Q: The target is a DegV family protein from Mycoplasmopsis felis.

Target sequence: MKNIAIVVDSSCGLTENQAKKLDLFYLPLMIEVDGKVYREGIDVSSENLFEVFTLKSSKATTSATPIGYASELFTELSKKYDYIVVFPISQYLSSQYKFLKTLEKDFDKLRIIESVNISFTILEQINRFKDIYSKTQDIQKAIDECSNEIMN

Starting minibinder sequence: SDEEFDKILREAGIDPKVVKQIKRILRKFKKKKNMTEDEFKKFLAKNFGSPIFLKLFDEEVIKKLFKVFN

Structure prediction before any mutation:
């Protein structure tokens, strides 16, 4: 029986606290607004975003999770779990997937999942992964099959 | 209409591989008519997350979608 850490990034639409309640580990995407940097789902959310900036007057950009943050999380999870399975925002929307994929060489337990998903559709993919794994006990089959719609 | 959504998303430069998923998300709230523009912005931010919402939807795209959505 394998012990699996499931990791999402903030593009799934959950805050860090909401992800924790679902037993999900969390990678925040970053927002820079007028020179100040915020962690999505931790420092800002849909509830207070427009207290931080307006679309008319602010220059806002986004970036991937800082490498040090991701590496530290994967280091700690490697001590406790047999696999670390990460469900990031689609590679067609962000460099996050490609960036995290390069870390697989440093963490042999790490599996970065390919998708076309954002928001709640990331959570749908996680549910498919869990369902396949519970039925097959085969982590590679669960990884491959939860991504099949993208590859086909 | 769906055709209007497709046009707005394509003109905004959204990659075709994710258009289907973005439309699924937008259609989830299609029945919530009579929103203010501010309520629509909050709806988009809630459903796409803050940094991705900012990347995908600039002010002009939001105004076009709001006009079609209402």
């Amino acid at each position: 029986m394998k012990n699996i850490a499931i990791v999402v990034d903030s593009s799934c639409g959950l805050t860090e606290n909401q992800a924790k309640k679902l037993d999900l580990f969390y990678l925040p995407l970053m927002i820079e607004v007028d020179g100040k940097v915020y962690r999505e789902g931790i420092d800002v959310s849909s509830e207070n975003l427009f207290e931080v900036f307006t679309l008319k007057s602010s220059k806002a950009t986004t970036s991937a999770t800082p490498i040090g943050y991701a590496s530290e999380l994967f280091t700690e999870l490697s001590k406790k779990y047999d696999y670390i399975v990460v469900f990031p925002i689609s590679q067609y929307l962000s460099s996050q997937y490609k960036f995290l994929k390069t870390l697989e060489k440093d963490f042999d337990k790490l599996r970065i999942i390919e998708s076309v998903n954002i928001s709640f559709t990331i959570l749908e993919q996680i549910n498919r992964f869990k369902d396949i794994y519970s039925k097959t006990q085969d982590i590679q089959k669960a990884i491959d099959e939860c991504s099949n719609e993208i590859m086909n | 209409s769906d055709e209007e959504f497709d046009k707005i998303l394509r003109e905004a430069g959204i990659d075709p591989k994710v258009v289907k998923q973005i439309k699924r998300i937008l259609r989830k709230f299609k029945k919530k008519k009579n929103m203010t523009e501010d309520e629509f912005k909050k709806f988009l931010a809630k459903n796409f997350g803050s940094p991705i919402f900012l990347k995908l939807f600039d002010e002009e795209v939001i105004k076009k979608l709001f006009k079609v959505f209402n």

All structures and binding effects here are computed by a model, not measured. What does the binder swap D15S do?

A: Predicted binding is unchanged. D15 sits in a binder loop and rests against target Y92, which the smaller serine hardly reaches. That contact seems to contribute little, and the starting design remains the running best.

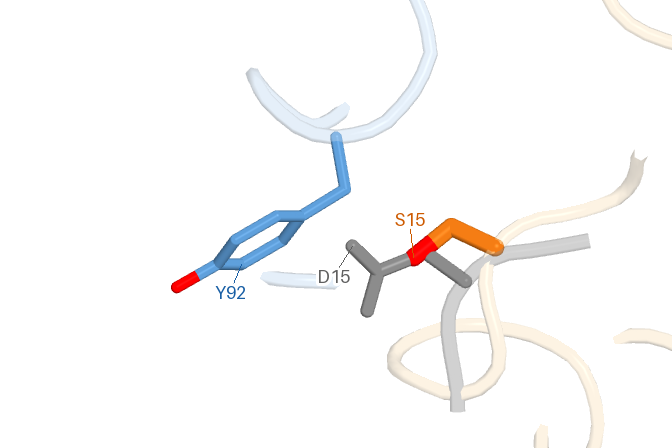
D15S beside target Y92, with the old side chain in gray, the new one in orange and the target in blue. The close-ups each come from a single predicted structure, whose polar contacts are dashed; only those that persist from model to model count as bonds in the text.

Q: What about reversing a charge with K17E?

A: The swap is predicted to be harmless, but brings no gain and is not kept. In binder helix 2, glutamate lies against target Y92 as lysine did, and binder Q21 picks up a hydrogen bond to target T121. The contact with Y92 apparently tolerates either charge.

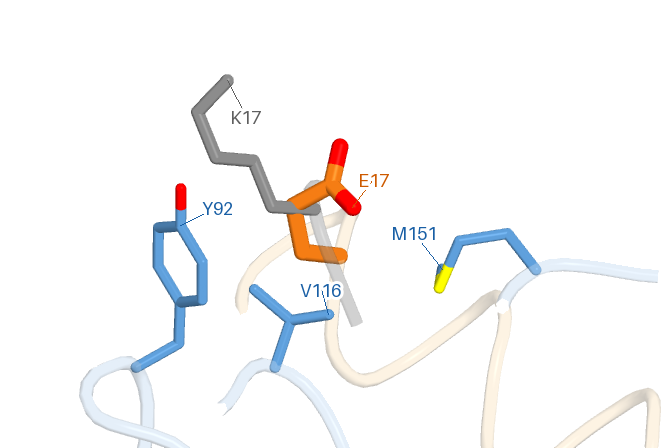
K17E with target Y92, V116 and M151.

Q: How does A45V/S50P fare?

A: Computed binding goes up. In binder helix 3, A45 touched only target F50, while valine also reaches S46 and L49. In helix 4, proline gives up the serine's backbone hydrogen bond to target E40, but stays against E40 and L49 and adds S45 and S46. Binder Q21 also gains a hydrogen bond to target T121.

Both swaps add nonpolar surface over one patch, which may make a snugger fit, though neither can be credited separately. This variant becomes the running best.

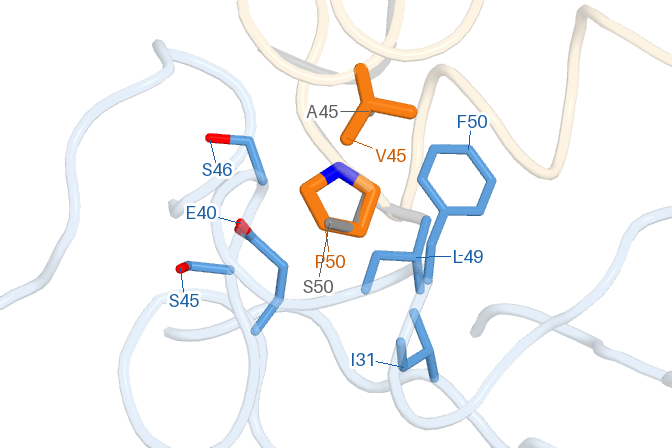
A45V and S50P with target I31, E40, S45, S46, L49 and F50.

Q: And adding F29M/K41F/K55W to that?

A: Predicted binding is reduced, so all three are dropped. Binder loop residue F29 leaned on target F120, whereas methionine finds no steady partner. In helix 3, F41 keeps the lysine's contacts with target F50 and L55 and adds target F53. In helix 4, W55 retains a hydrogen bond to target T62 and reaches L29, I89 and S94, but loses the lysine's contact with target L93, including a hydrogen bond to its backbone.

Elsewhere, binder F53 comes away from target L49 and F50, and binder Q21 loses its bond to target T121. The new rings may disturb existing packing, but no single swap can be blamed.

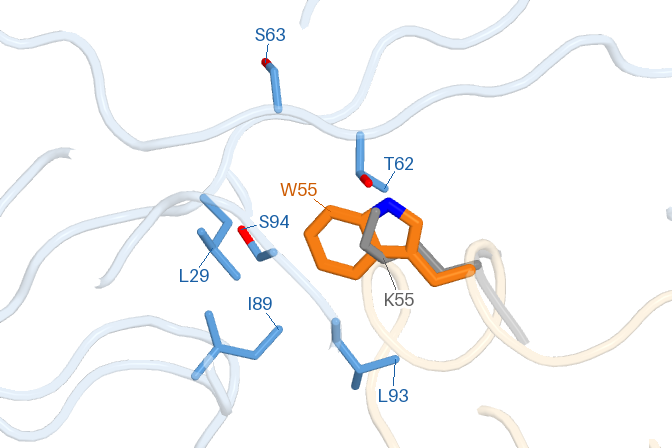
K55W with target L29, T62, S63, I89, L93 and S94.

Q: What happens with K41R alone?

A: Computed binding holds level. Arginine lies against target F50 and L55 just as lysine does, so one long, positive side chain seems to stand in for the other. The running best keeps lysine.

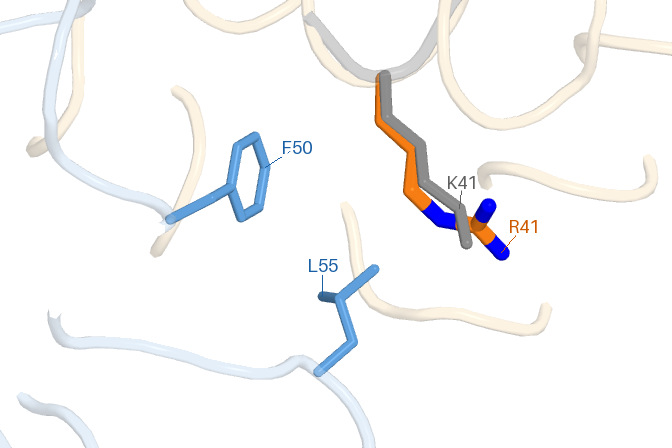
K41R with target F50 and L55.

Q: What is the effect of P51F?

A: It gives a predicted gain and is carried forward. In binder helix 4, proline contacted target L29, I31 and E40. Phenylalanine keeps L29 and extends to target T62, S63 and I89, while its backbone forms a hydrogen bond to E40. Binder L54 loses touch with target T62. The larger hydrophobic side chain may fill this space better, and replacing proline also frees a backbone NH to donate a hydrogen bond.

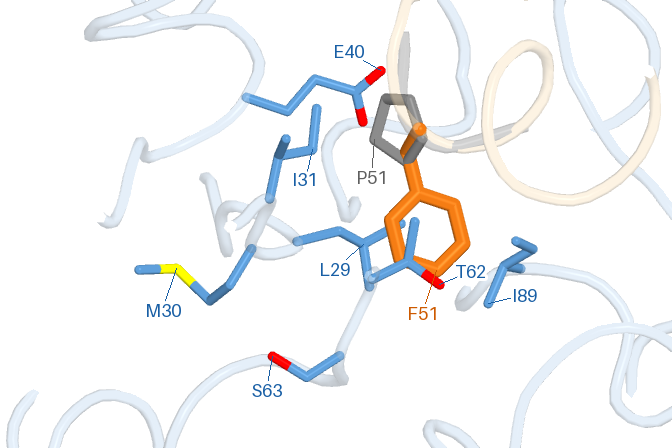
P51F with target L29, M30, I31, E40, T62, S63 and I89.

Q: And F51I at the same position?

A: Predicted binding is about the same, so F51 stays. Isoleucine contacts target L29, I31, E40 and T62, missing S63 and I89 but preserving the backbone hydrogen bond to E40. Binder L54 and K55 regain contact with target T62. An aromatic ring therefore looks optional, and what counts may be a hydrophobic residue able to make that backbone bond.

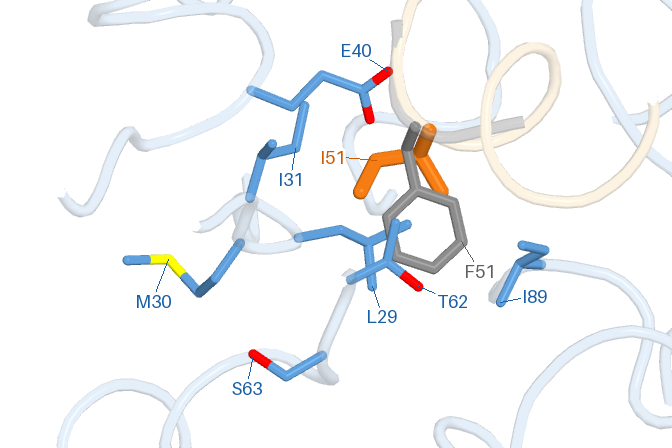
F51I with target L29, M30, I31, E40, T62, S63 and I89.

Q: What comes of D15H/F29R/K41R?

A: Predicted binding is improved, making this the running best. In the binder's loops, H15 takes over the contact with target Y92 and R29 the one with target F120. Binder K41 had only grazed target F50 in the previous running best, while R41 settles against both F50 and L55. Binder R24 also gains target M151.

K41R alone was neutral in an earlier background, and the other two swaps keep the same partners, so the contacts leave the source of the gain unclear.

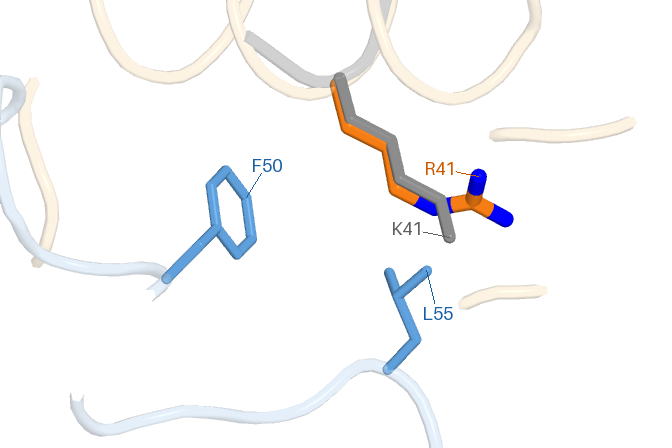
K41R, from D15H/F29R/K41R, with target F50 and L55.

Q: How does K17V compare?

A: There is no appreciable predicted change, and lysine stays. Valine gives up the lysine's hydrogen bond to target Y92, but still touches that ring and adds target V116. Binder Q21 switches its hydrogen bond from target T121 to N117, and binder F51 loses target S94. These small trades may cancel.

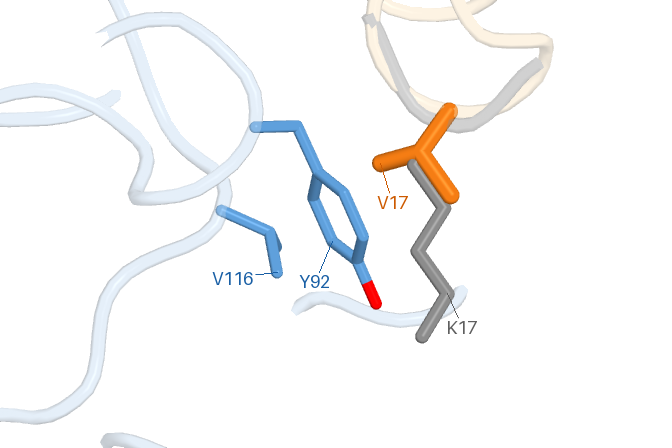
K17V with target Y92 and V116.

Q: What does R41M/V45Q do?

A: The pair is predicted to be harmless, with no benefit to carry forward. Methionine covers target F50 and L55 as arginine did, suggesting that charge is not essential there. Glutamine keeps the valine's contacts with target S46, L49 and F50 and adds a hydrogen bond to the S46 backbone. Binder E59 gains a salt bridge to target K56, but binder R24 and F53 lose target M151 and L49 respectively, perhaps offsetting the new bonds.

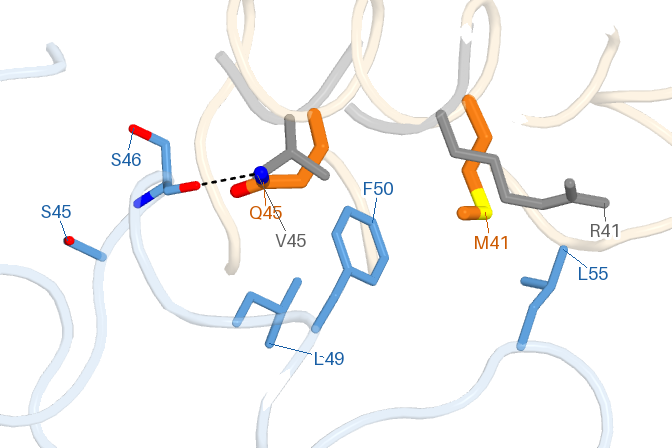
R41M and V45Q with target S45, S46, L49, F50 and L55.

Q: And D38Y?

A: Computed binding stays where it was. In binder helix 3, aspartate only brushes target L55, and tyrosine only brushes target F50, while binder R41 loses its contact with target L55. Position 38 seems too peripheral for a ring to add much, and the swap is set aside.

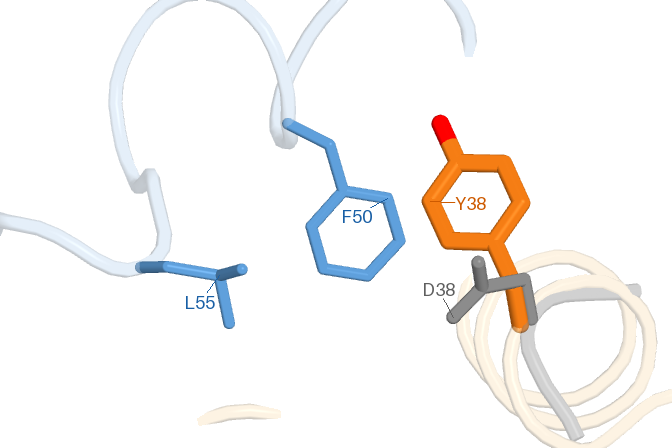
D38Y with target F50 and L55.

Q: How about R29S/D38N?

A: Predicted binding is unchanged, as is the running best. Serine drops the arginine's contact with target F120, asparagine has no stable partner on the target, and binder R24 loses target M151. The contact made by binder R29 thus appears dispensable.

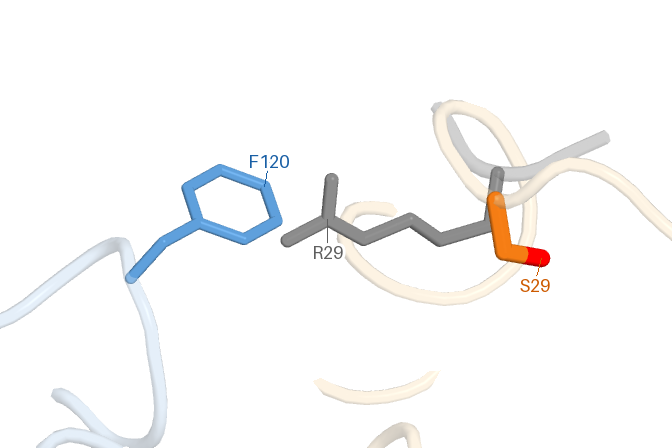
R29S with target F120.

Q: What is predicted for R24P/G49S?

A: Computed binding goes down, and the variant is discarded. In binder helix 2, R24 formed a salt bridge with target E124 and lay against T121 and M151. Proline keeps none of this, and binder Q21 also loses target I118 and T121, though it bonds to the V116 backbone. In a binder loop, S49 gains a hydrogen bond to target E40, which glycine scarcely touched.

Losing the salt bridge and putting proline in a helix are plausible causes. However, replacing a loop glycine can also strain a backbone, and the two swaps are not separated.

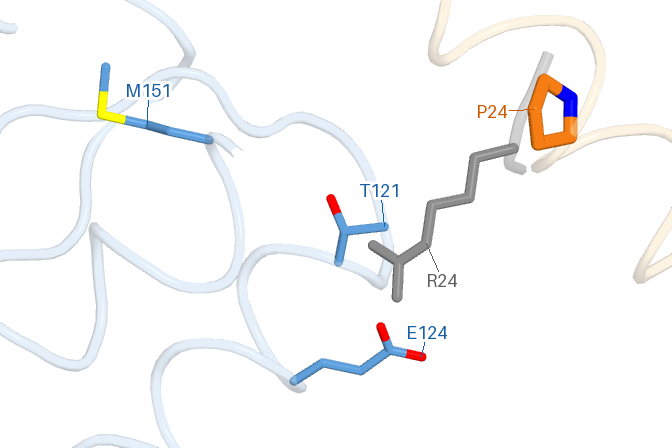
R24P with target T121, E124 and M151.

Q: What about two tryptophans, H15W/F51W?

A: They give neither a predicted gain nor a loss, and are not adopted. Binder W15 rests on target Y92 like the histidine. W51 keeps the phenylalanine's contacts, spreads to target M30 and I31, and hydrogen-bonds to the backbones of M30 and S63. Meanwhile, binder K55 loses its hold on target L93. The site seems to accept a larger ring, possibly at a neighbor's expense.

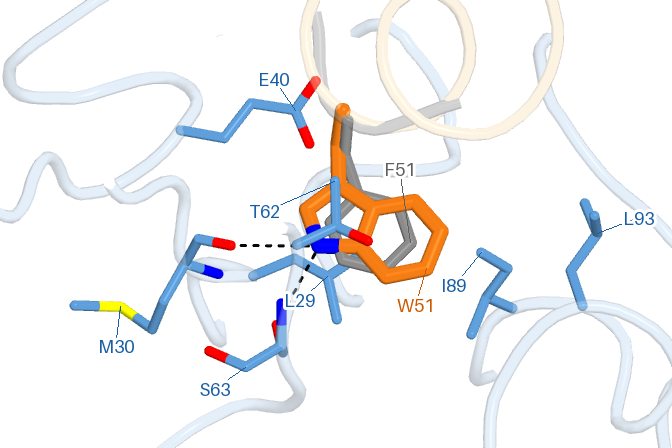
F51W with target L29, M30, E40, T62, S63, I89 and L93.

Q: How does R41Q turn out?

A: It is predicted to be harmless, and R41 remains. Glutamine also lies against target F50 and L55, and added contacts elsewhere, such as binder I62 with target L55, make no evident difference. Position 41 does not appear to need a positive charge.

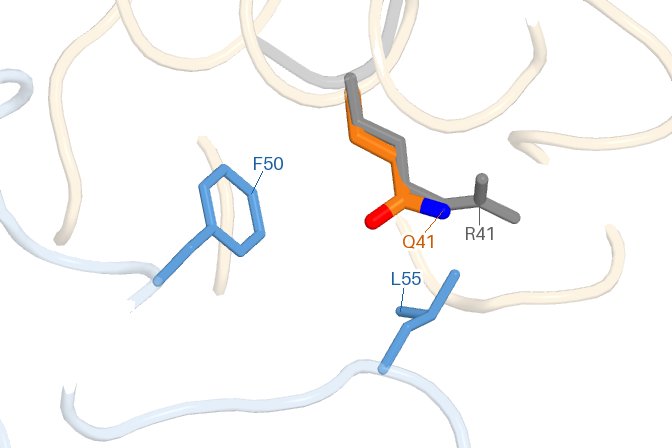
R41Q with target F50 and L55.

Q: And V18F/Q21Y?

A: That is a large predicted loss, so neither swap is kept. Both lie in binder helix 2. V18 sat against target Y92 and L93, whereas phenylalanine leaves Y92 and contacts S90, L93 and I118. Q21 touched target I118 and M151 and hydrogen-bonded to T121, whereas tyrosine keeps only M151 and moves toward V116 and I150. Binder I25 also loses target S119.

Two bulky rings on one face may keep the helix from seating well, although their separate effects are unknown.

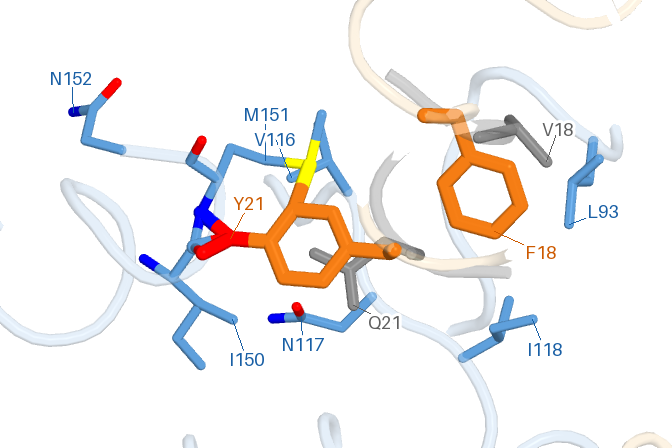
V18F and Q21Y with target L93, V116, N117, I118, I150, M151 and N152.

Q: What does K17L/K42S change?

A: Computed binding is essentially the same, so the running best stands. Leucine stays against target Y92 without the lysine's hydrogen bond. In binder helix 3, serine barely reaches target F50, where K42 rested. Neither lysine seems essential.

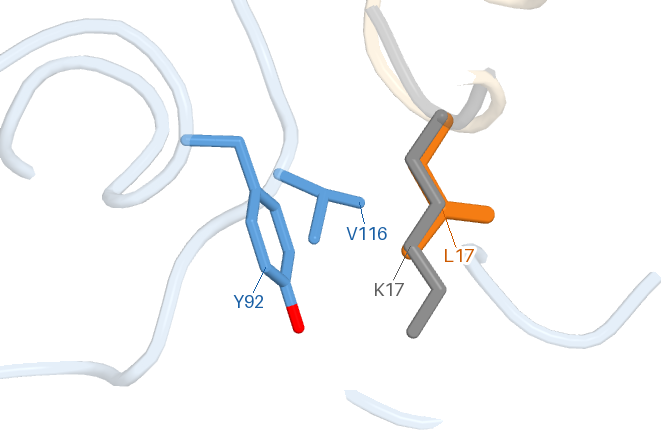
K17L with target Y92 and V116.

Q: What about I25V?

A: Predicted binding is unchanged, and isoleucine is retained. Valine is one carbon smaller but meets the same target residues from binder helix 2, namely I118, S119 and F120. The extra carbon apparently adds little.

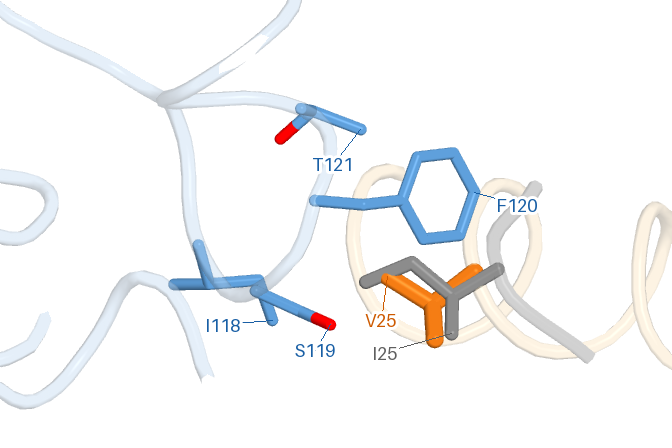
I25V with target I118, S119, F120 and T121.

Q: How does I25L/L54W fare?

A: Computed binding goes down sharply, and the variant is rejected. Binder L25 keeps the isoleucine's contacts with target I118, S119 and F120. In helix 4, L54 fitted against target I31, F53 and A60, and tryptophan adds target V33 and L49 to these. However, binder R29, R41 and P50 lose target F120, F50 and S46 respectively.

The tryptophan may be too large for its site and push other parts of the binder away. That is an inference, since I25L could contribute too.

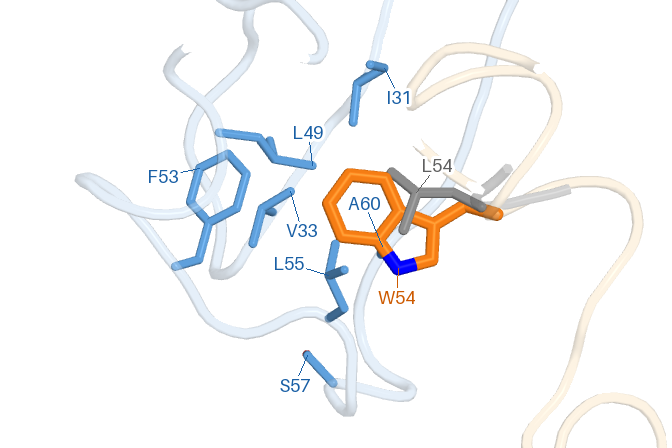
L54W with target I31, V33, L49, F53, L55, S57 and A60.

Q: Which design is best overall?

A: It is the one carrying D15H/F29R/K41R/A45V/S50P/P51F. Its predicted binding is greatly improved over the start, and its interface is modelled with confidence.

Final sequence: SDEEFDKILREAGIHPKVVKQIKRILRKRKKKKNMTEDEFRKFLVKNFGPFIFLKLFDEEVIKKLFKVFN

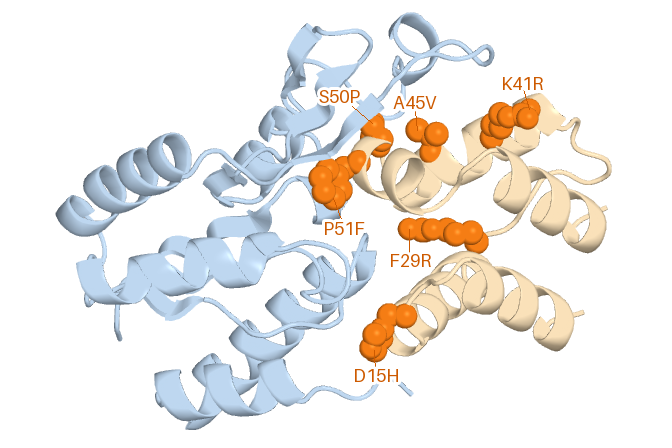
The whole final complex, with the target in pale blue, the binder in pale orange and the side chains that differ from the start as orange spheres.

Q: What does this target want from a binder?

A: The predictions favor a hydrophobic core on binder helix 4. Position 51 suits a sizeable nonpolar residue near target L29 and T62, with a backbone free to bond to target E40. Phenylalanine and isoleucine do about equally well, and tryptophan is tolerated. Binder I52, F53, L54 and L56 complete that surface, while V45 and P50 are favored as a pair over target S46 and L49.

Along binder helix 2, the favored arrangement has compact V18 against target Y92 and L93, polar Q21 near target T121, R24 paired with target E124, and isoleucine or valine at 25 against target I118 and F120. Binder positions 15, 17, 29, 38, 41 and 42 are more permissive.

The predictions argue against paired aromatics at 18 and 21, and against the combinations containing proline at 24 or tryptophan at 54 or 55. Extra contacts alone do not reliably raise computed binding, so the favored side chains are those that fill their own site while leaving the rest of the interface in place.